The target was killer suppression protein HigA from the Terrabacteria group.

Target sequence: MIITFKTKKLKRIFDSKRNILKVYGEVRGKTLINRMVVLRAATCLKEVPVKKPDRRHKLSHNRKGQFAVDITGNYRLVFEPNNNPLPLRKDGGLDIKRITEIKILEVEDYHGD

Starting nanobody, numbered sequentially along the chain: QVKLQESGGGLVQPGESLTLSCAVSVRNSEVLLMGWYRQAPGKQREMVASILLDWTPRYLDSVKGRFTVSRDNTKNTVKLQMNSLKPEDTAIYYCNAVLDVDDRFPPYWGQGTQVTVSS

Predicted structure:
């Protein structure tokens, strides 16, 4: 997919395998690299696995319309569809088969206590 | 210069097997992901199988148990063993790879190989 980034800082980190490892460490950084490799290889959002270890899922509440894939521990990579206009099904939901562009928003440490 | 070369496509009968092979021509670069996509006429391209550097294979649900992806890192080759082929598996199959190129990791695509399963 075409991948963009919310901030210039995120772009600088995620455009470089070495910078990912420097910022997130070896274990978490290697997992992030694998998630990015899958996202880059995918032709649309539907191709990103919903099963472990990636576990692509929708977010809710204040993050509605966003998606995540699992990293290690309580970390996740958060992103949103970036197609313009957004592709919709007849029922008005997102047509993830036609989402070909995403924007990376953050790496989140989620402790949903 | 990165080149992906596919082979092993052809015409077969239902229930038969094929092995697809793709060689990734690289100099001193790590291949982070290798895999297979397919596109049938009038349909959207879909991921069939992929294998990451950590050796974790991934499969399209409709081919799981019938297809097996494997990679040989000494030759930078990915193979797709396709067993119990069905007419629905008829498509152009594309090799895909993501490489570490000077600390960047762009995707690359092969030209495709035709697989036809006669009805």
């Amino acid at each position: 997919m075409i991948i963009t980034f919310k901030t210039k800082k995120l772009k600088r980190i995620f455009d470089s395998k070495r910078n990912i490892l420097k910022v997130y460490g070896e274990v978490r950084g290697k997992t992030l690299i694998n998630r990015m490799v899958v996202l880059r290889a995918a032709t649309c959002l539907k191709e990103v696995p919903v099963k472990k270890p990636d576990r692509r899922h929708k977010l809710s509440h204040n993050r509605k319309g966003q998606f995540a894939v699992d990293i290690t521990g309580n970390y996740r990579l958060v992103f949103e569809p970036n197609n313009n206009p957004l592709p919709l099904r007849k029922d008005g939901g997102l047509d993830i088969k036609r989402i070909t562009e995403i924007k990376i928003l953050e790496v989140e440490d989620y402790h949903g206590d | 210069q990165v080149k992906l070369q596919e082979s092993g496509g052809g015409l077969v009968q239902p229930g038969e097997s094929l092995t697809l092979s793709c060689a990734v021509s690289v100099r001193n670069s790590e291949v982070l992901l290798m895999g297979w996509y397919r596109q049938a006429p009038g349909k959207q391209r879909e991921m069939v199988a992929s294998i990451l550097l950590d050796w974790t294979p991934r499969y399209l649900d409709s081919v799981k148990g019938r297809f097996t992806v494997s990679r040989d890192n000494t030759k930078n080759t990915v193979k797709l063993q396709m067993n119990s082929l069905k007419p629905e598996d008829t498509a152009i199959y594309y090799c895909n790879a993501v490489l570490d190129v000077d600390d960047r990791f762009p995707p690359y695509w092969g030209q495709g190989t035709q697989v036809t399963v006669s009805s």

All structures were computed, and effects on binding were inferred from these models rather than measured.

## Mutant 1: Trp55Gly

Trp55, in the binder's CDR2, had no stable contact with the target. Trp55Gly ranked about level with the starting design, which remained the running best. Glycine made no contact either, suggesting that the large ring had contributed little.

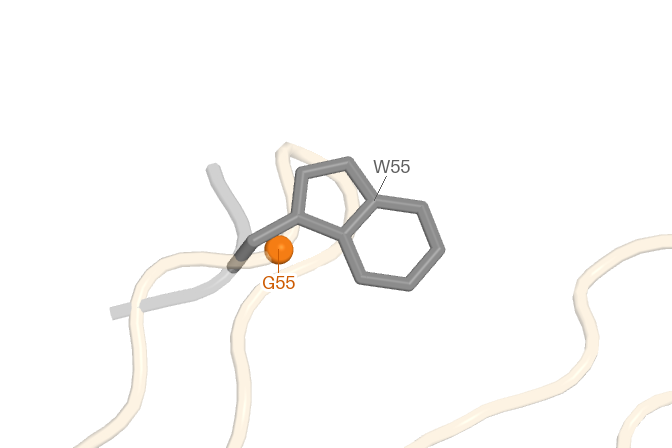
Trp55Gly, with no target residue near enough to draw; close-ups show old side chains in gray, new ones in orange and target residues in blue. The close-ups each come from a single predicted structure, whose polar contacts are dashed; only those that persist from model to model count as bonds in the text.

## Mutant 2: Asp100Lys

Asp100, in CDR3, formed a salt bridge with target Lys17. Asp100Lys scored far below the running best and was dropped. No reliable pose emerged, plausibly because the mutation replaced an attraction with two neighbouring positive charges.

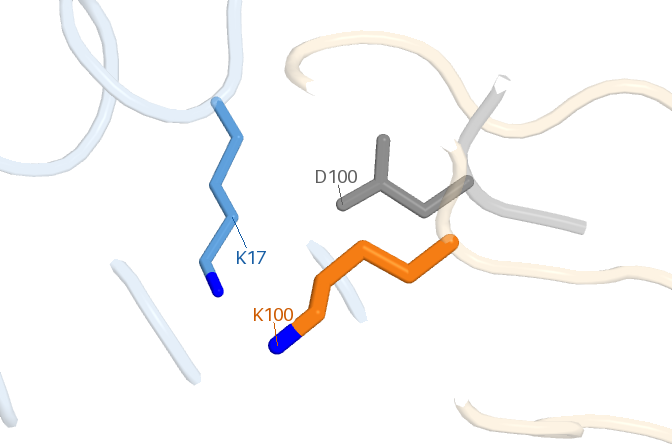
Asp100Lys beside target Lys17.

## Mutant 3: Arg58Tyr

Arg58, in CDR2, formed a salt bridge with target Asp54 but lay near the like-charged target Arg35. The predicted effect of Arg58Tyr was positive, and this mutant became the running best. Tyrosine packed against target Val38, Pro49 and Asp54 and hydrogen-bonded to that aspartate. A neutral ring probably relieved repulsion and covered nonpolar surface while keeping a polar link.

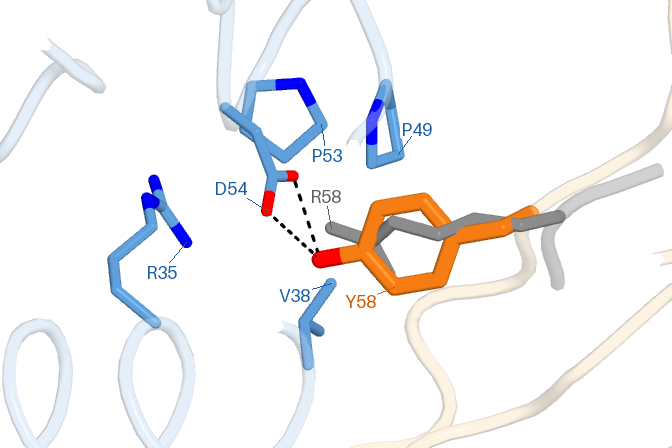
Arg58Tyr with target Arg35, Val38, Pro49, Pro53 and Asp54.

## Mutant 4: Tyr58His

Tyr58His changed the newly placed ring that lay against target Val38, Pro49 and Asp54. It ranked worse than the running best and was set aside. Histidine retained Pro49 and the hydrogen bond to target Asp54 but lost Val38, suggesting that the smaller, more polar ring covered the patch less well.

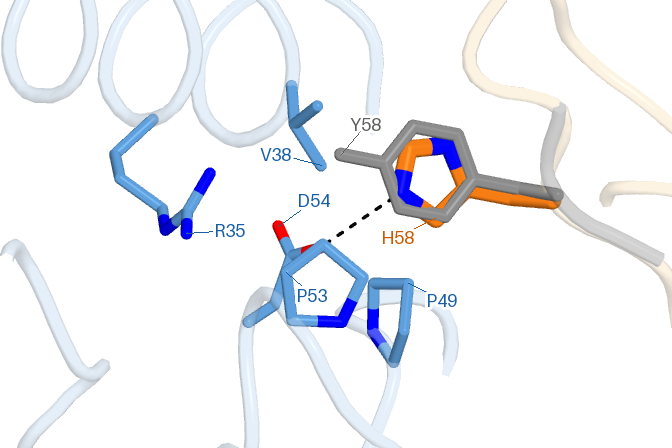
Tyr58His with target Arg35, Val38, Pro49, Pro53 and Asp54.

## Mutant 5: Tyr58Trp

Tyr58Trp put a larger ring in place of the tyrosine contacting target Val38, Pro49 and Asp54. The mutant scored far below the running best, so tyrosine stayed. The complex could not be modelled with confidence; the indole may have been too bulky or unable to reproduce the hydroxyl's hydrogen bond.

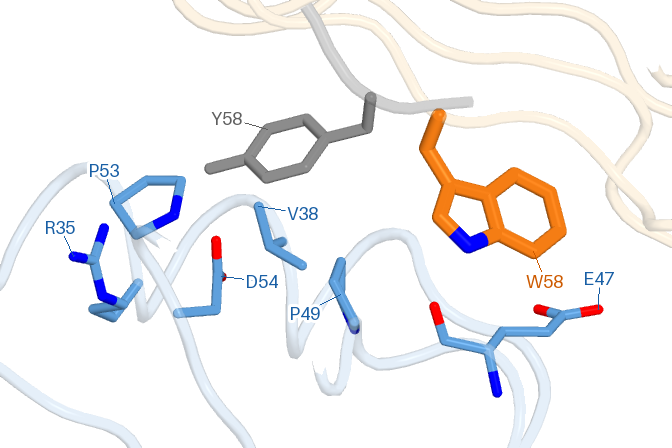
Tyr58Trp with target Arg35, Val38, Glu47, Pro49, Pro53 and Asp54.

## Mutant 6: Asp102Glu

Asp102, in CDR3, had no persistent target contact. Asp102Glu was expected to be a stronger binder and became the running best. Glutamate only grazed target Lys17, but the pose shifted. Binder Asp61 gained a salt bridge with target Lys46 and binder Met47 a backbone hydrogen bond to target Thr43, while binder Glu30 lost its salt bridge with Lys17. The gain may have reflected this repositioning more than the glutamate's own contact.

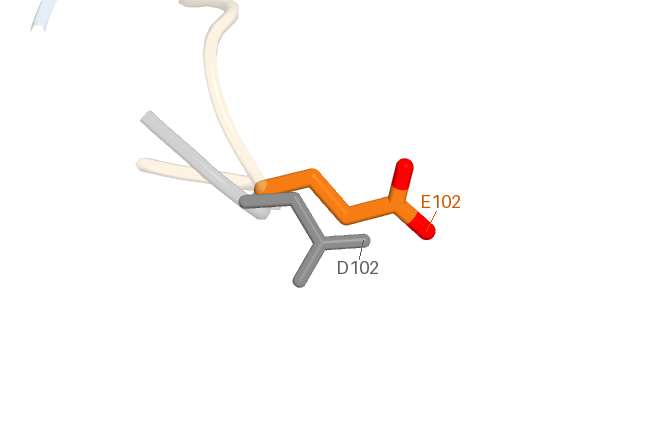
Asp102Glu, with the old binder laid onto the new pose and no target residue near enough to draw.

## Mutant 7: Asp103Asn

Asp103, in CDR3, hydrogen-bonded to target Ser16 and the backbone of Lys17 and Arg18, and formed a salt bridge with Arg18. Asp103Asn had a strongly negative predicted effect and was discarded. In a shifted pose, asparagine kept only packing against Ser16 and a hydrogen bond to the Lys17 backbone. The network probably depended on a carboxylate, whose two oxygens both accept hydrogen bonds.

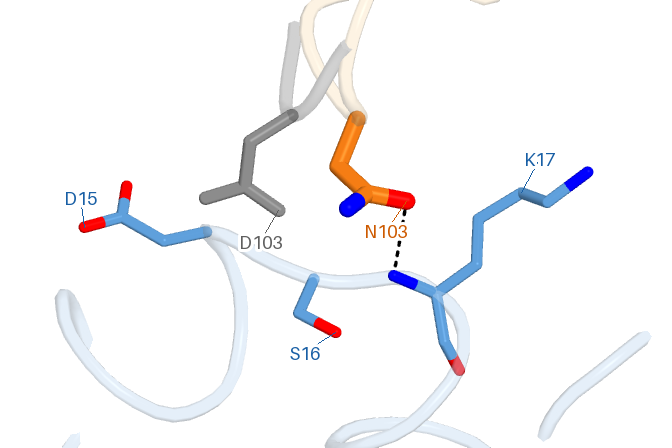
Asp103Asn with target Asp15, Ser16 and Lys17, the old binder laid onto the new pose.

## Mutant 8: Tyr58His

Tyr58His was now made in the design carrying Glu102, where tyrosine still touched target Val38, Pro49 and Asp54. It ranked far worse than the running best and was not kept. Histidine again lost Val38, and the pose shifted, separating binder Asp61 from target Lys46. The repeated loss supported a role for packing against Val38.

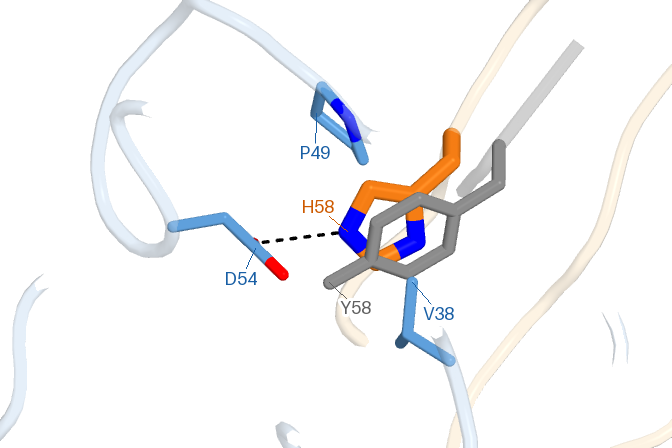
Tyr58His with target Val38, Pro49 and Asp54.

## Mutant 9: Leu33Gln

Leu33, in CDR1, rested on Val37 in a target helix. Leu33Gln was expected to be a much weaker binder and was rejected. Glutamine still reached Val37, but the pose moved and binder Thr56 lost contact with target Pro53. A polar amide was probably a poor partner for this hydrophobic surface.

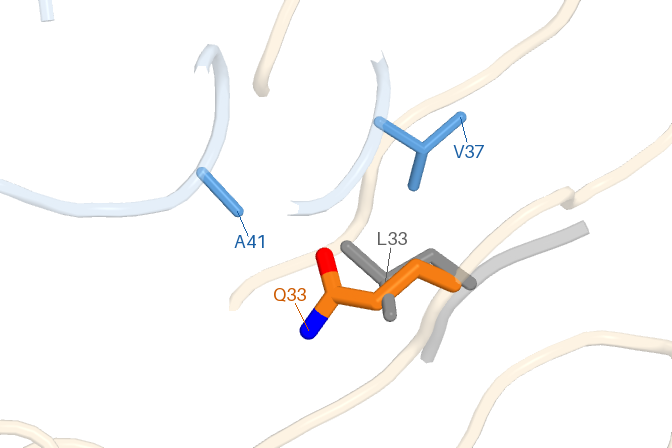
Leu33Gln with target Val37 and Ala41.

## Mutant 10: Phe105Met

Phe105, in CDR3, packed against target Lys17 and Ile33. Phe105Met scored on a par with the running best, and phenylalanine was retained. Methionine lightly touched target Phe14, Lys17, Ile20, Ile33, Val37 and Arg40. Its flexible hydrophobic chain apparently compensated for the ring by spreading over the same region.

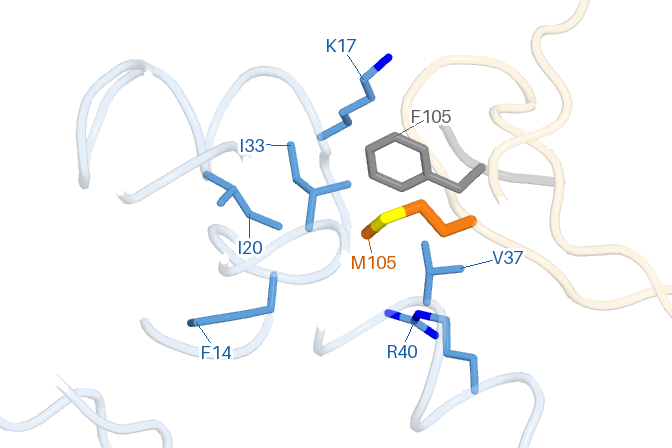
Phe105Met with target Phe14, Lys17, Ile20, Ile33, Val37 and Arg40.

## Mutant 11: Thr56Ser

Thr56, in CDR2, lay against Pro53 in a target loop. Thr56Ser ranked far worse, leaving the running best unchanged. No dependable pose was obtained. Threonine's methyl group may have packed on the proline or shaped CDR2, although one small contact hardly explained so large an effect.

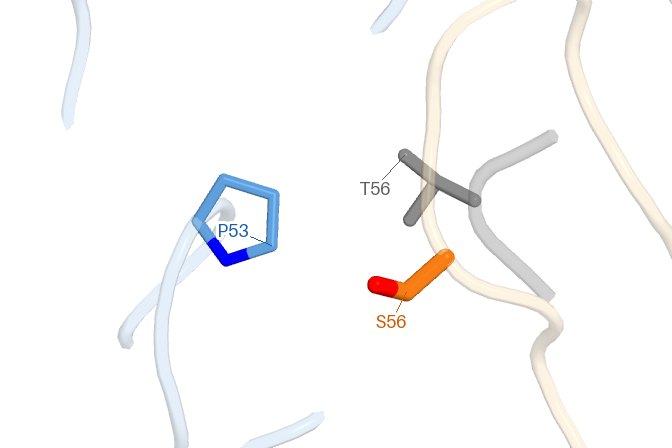
Thr56Ser with target Pro53, the mutant laid onto the earlier design's pose.

## Mutant 12: Arg104Lys

Arg104, in CDR3, made marginal contact with target Asp15. The predicted effect of Arg104Lys was neutral, and it was not adopted. Lysine hydrogen-bonded to the Asp15 backbone, while binder Asp61 lost packing against target Lys46. Either long, positive side chain seemed acceptable here.

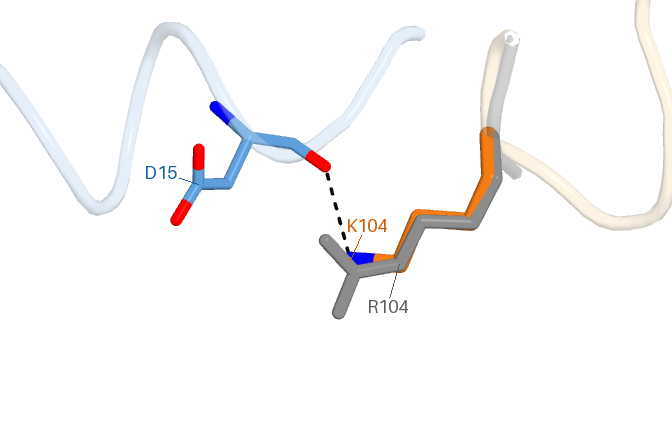
Arg104Lys beside target Asp15.

## Mutant 13: Leu52Ile

Leu52, in CDR2, packed against Asn34 and Val38 on a target helix. Leu52Ile scored far below the running best and was dropped. Its placement on the target was uncertain. Since the two residues are isomers, branching closer to the backbone probably spoiled the fit.

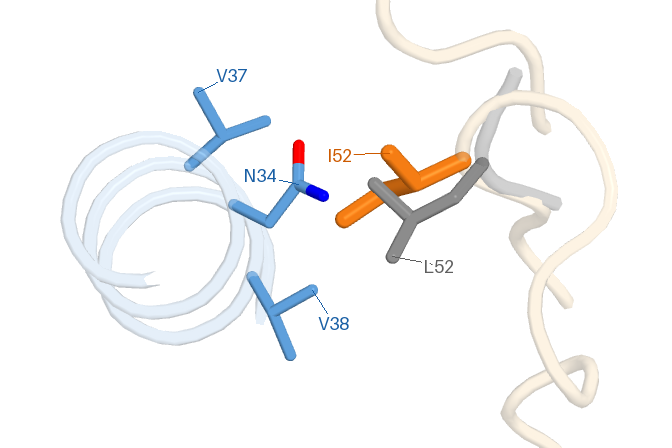
Leu52Ile with target Asn34, Val37 and Val38, the mutant laid onto the earlier design's pose.

## Mutant 14: Leu52Phe

Leu52Phe put an aromatic ring in place of the leucine touching target Asn34 and Val38. The predicted effect was strongly negative, and leucine stayed. Again no trustworthy pose emerged. Together, the two substitutions suggested that this site needed leucine's shape as well as its hydrophobicity.

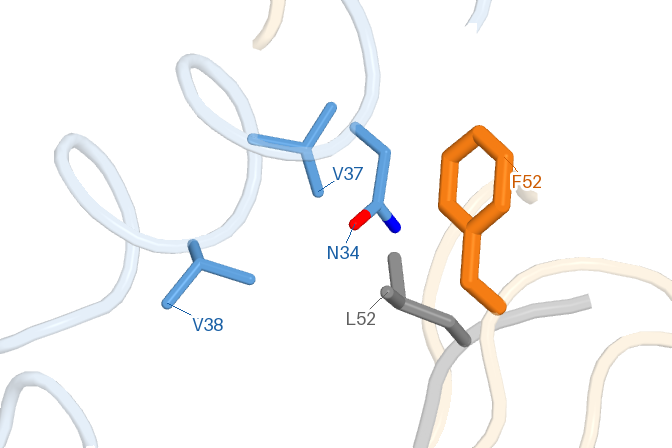
Leu52Phe with target Asn34, Val37 and Val38.

## Mutant 15: Pro107Leu

Pro107, in CDR3, made no lasting target contact. Pro107Leu scored above the running best and replaced it. Leucine packed against target Arg40 and Ala41, probably helping by extending coverage of that helix. The pose also shifted, restoring the contacts of binder Glu30 with target Lys17 and binder Leu32 with target Val37, while binder Leu52 lost target Val38 and binder Thr56 lost target Pro53.

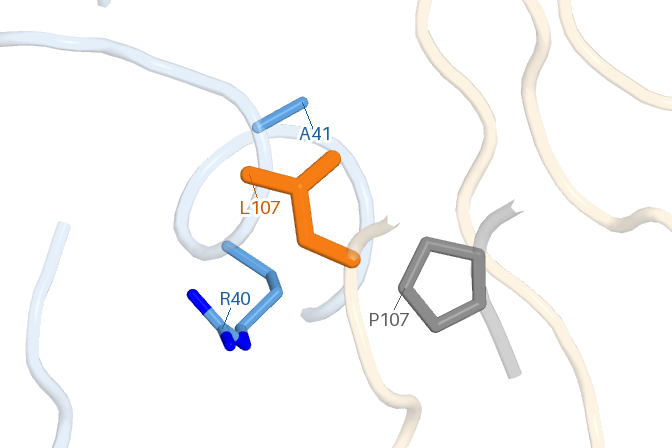
Pro107Leu with target Arg40 and Ala41.

## Mutant 16: Asn28Asp

Asn28, in CDR1, did not consistently touch the target. Asn28Asp ranked much the same as the running best and was not carried forward. Aspartate also made no stable contact, so the added charge apparently found no partner.

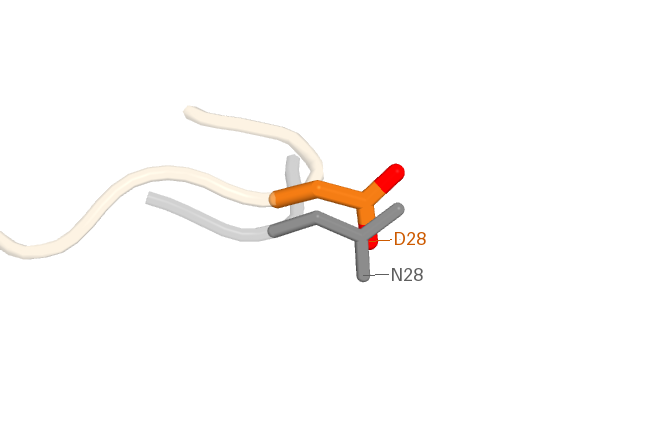
Asn28Asp, with no target residue near enough to draw.

## Mutant 17: Pro106Arg

Pro106, in CDR3, only brushed target Arg40. Pro106Arg ranked better and became the running best. Arginine had no stable target contact, but binder Thr56, Val98 and Asp103 gained contacts with target Pro53, Ala41 and Ser16, respectively. The benefit was probably indirect, perhaps because removing proline let CDR3 settle differently.

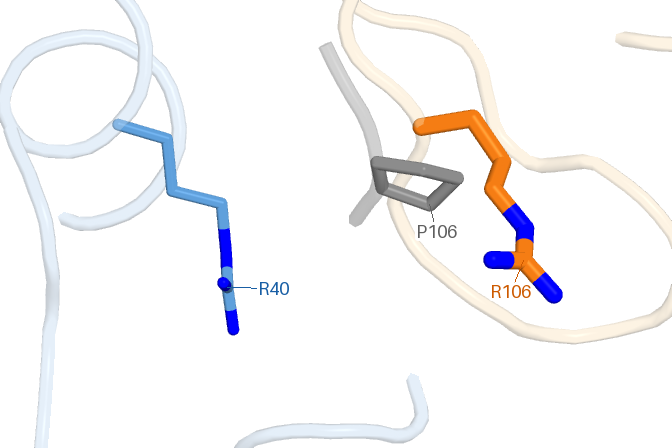
Pro106Arg beside target Arg40.

## Mutant 18: Asp100Lys

Asp100Lys was repeated in the current design, where Asp100 packed against target Lys17. The mutant was expected to be a weaker binder and was not kept. It adopted a different pose in which lysine had no stable target contact, again consistent with repulsion from Lys17.

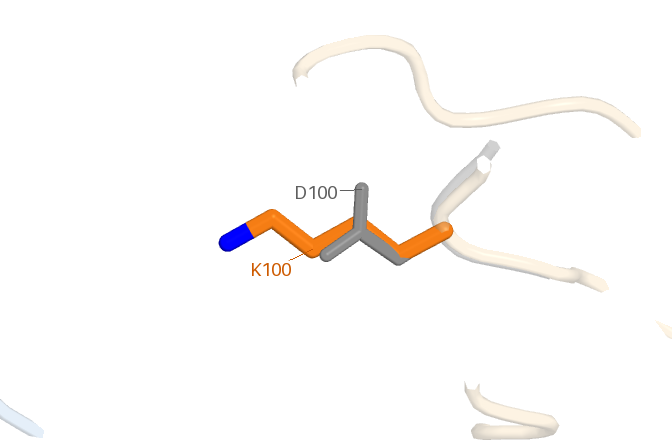
Asp100Lys, with the old binder laid onto the new pose and no target residue near enough to draw.

## Final design

The best design overall was mutant 17, carrying Arg58Tyr, Asp102Glu, Pro106Arg and Pro107Leu. It ranked far better than the starting nanobody, and its interface was predicted with confidence.

Final sequence: QVKLQESGGGLVQPGESLTLSCAVSVRNSEVLLMGWYRQAPGKQREMVASILLDWTPYYLDSVKGRFTVSRDNTKNTVKLQMNSLKPEDTAIYYCNAVLDVEDRFRLYWGQGTQVTVSS

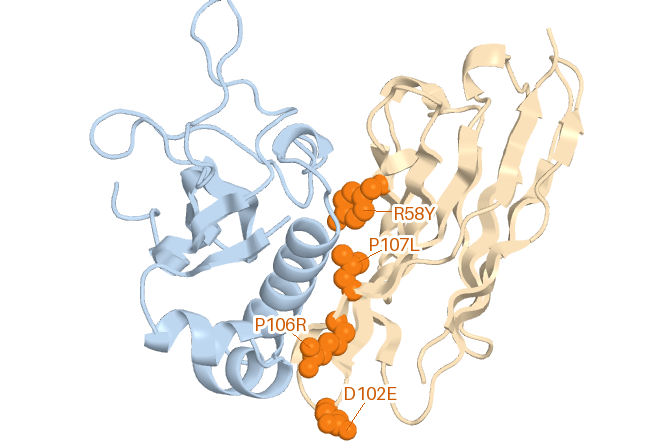
The final complex, with the target in pale blue, the binder in pale orange and side chains that differ from the start as orange spheres.

Around target Ser16, Lys17 and Arg18, the predictions favored acidic binder residues: aspartate at 103 for its hydrogen bonds, and aspartate over lysine at 100. Binder Glu30 also paired with Lys17, although it was never varied. Nearby, phenylalanine or methionine suited binder position 105.

Along the target helix from Asn34 to Ala41, the models favored well-fitted nonpolar side chains, notably binder Leu33 and Leu52. At the target's Pro49 to Asp54 loop, they preferred threonine at binder position 56 and tyrosine at 58, which both reached target Val38 and hydrogen-bonded to target Asp54. Glu102, Arg106 and Leu107 in CDR3 were also favored, perhaps partly through their effects on the loop or pose.

The predictions argued against a positive charge facing target Lys17, neutralizing binder Asp103, or placing a polar amide against target Val37. They also disfavored the size and shape changes tried at binder positions 52 and 56, and histidine or tryptophan in place of binder Tyr58.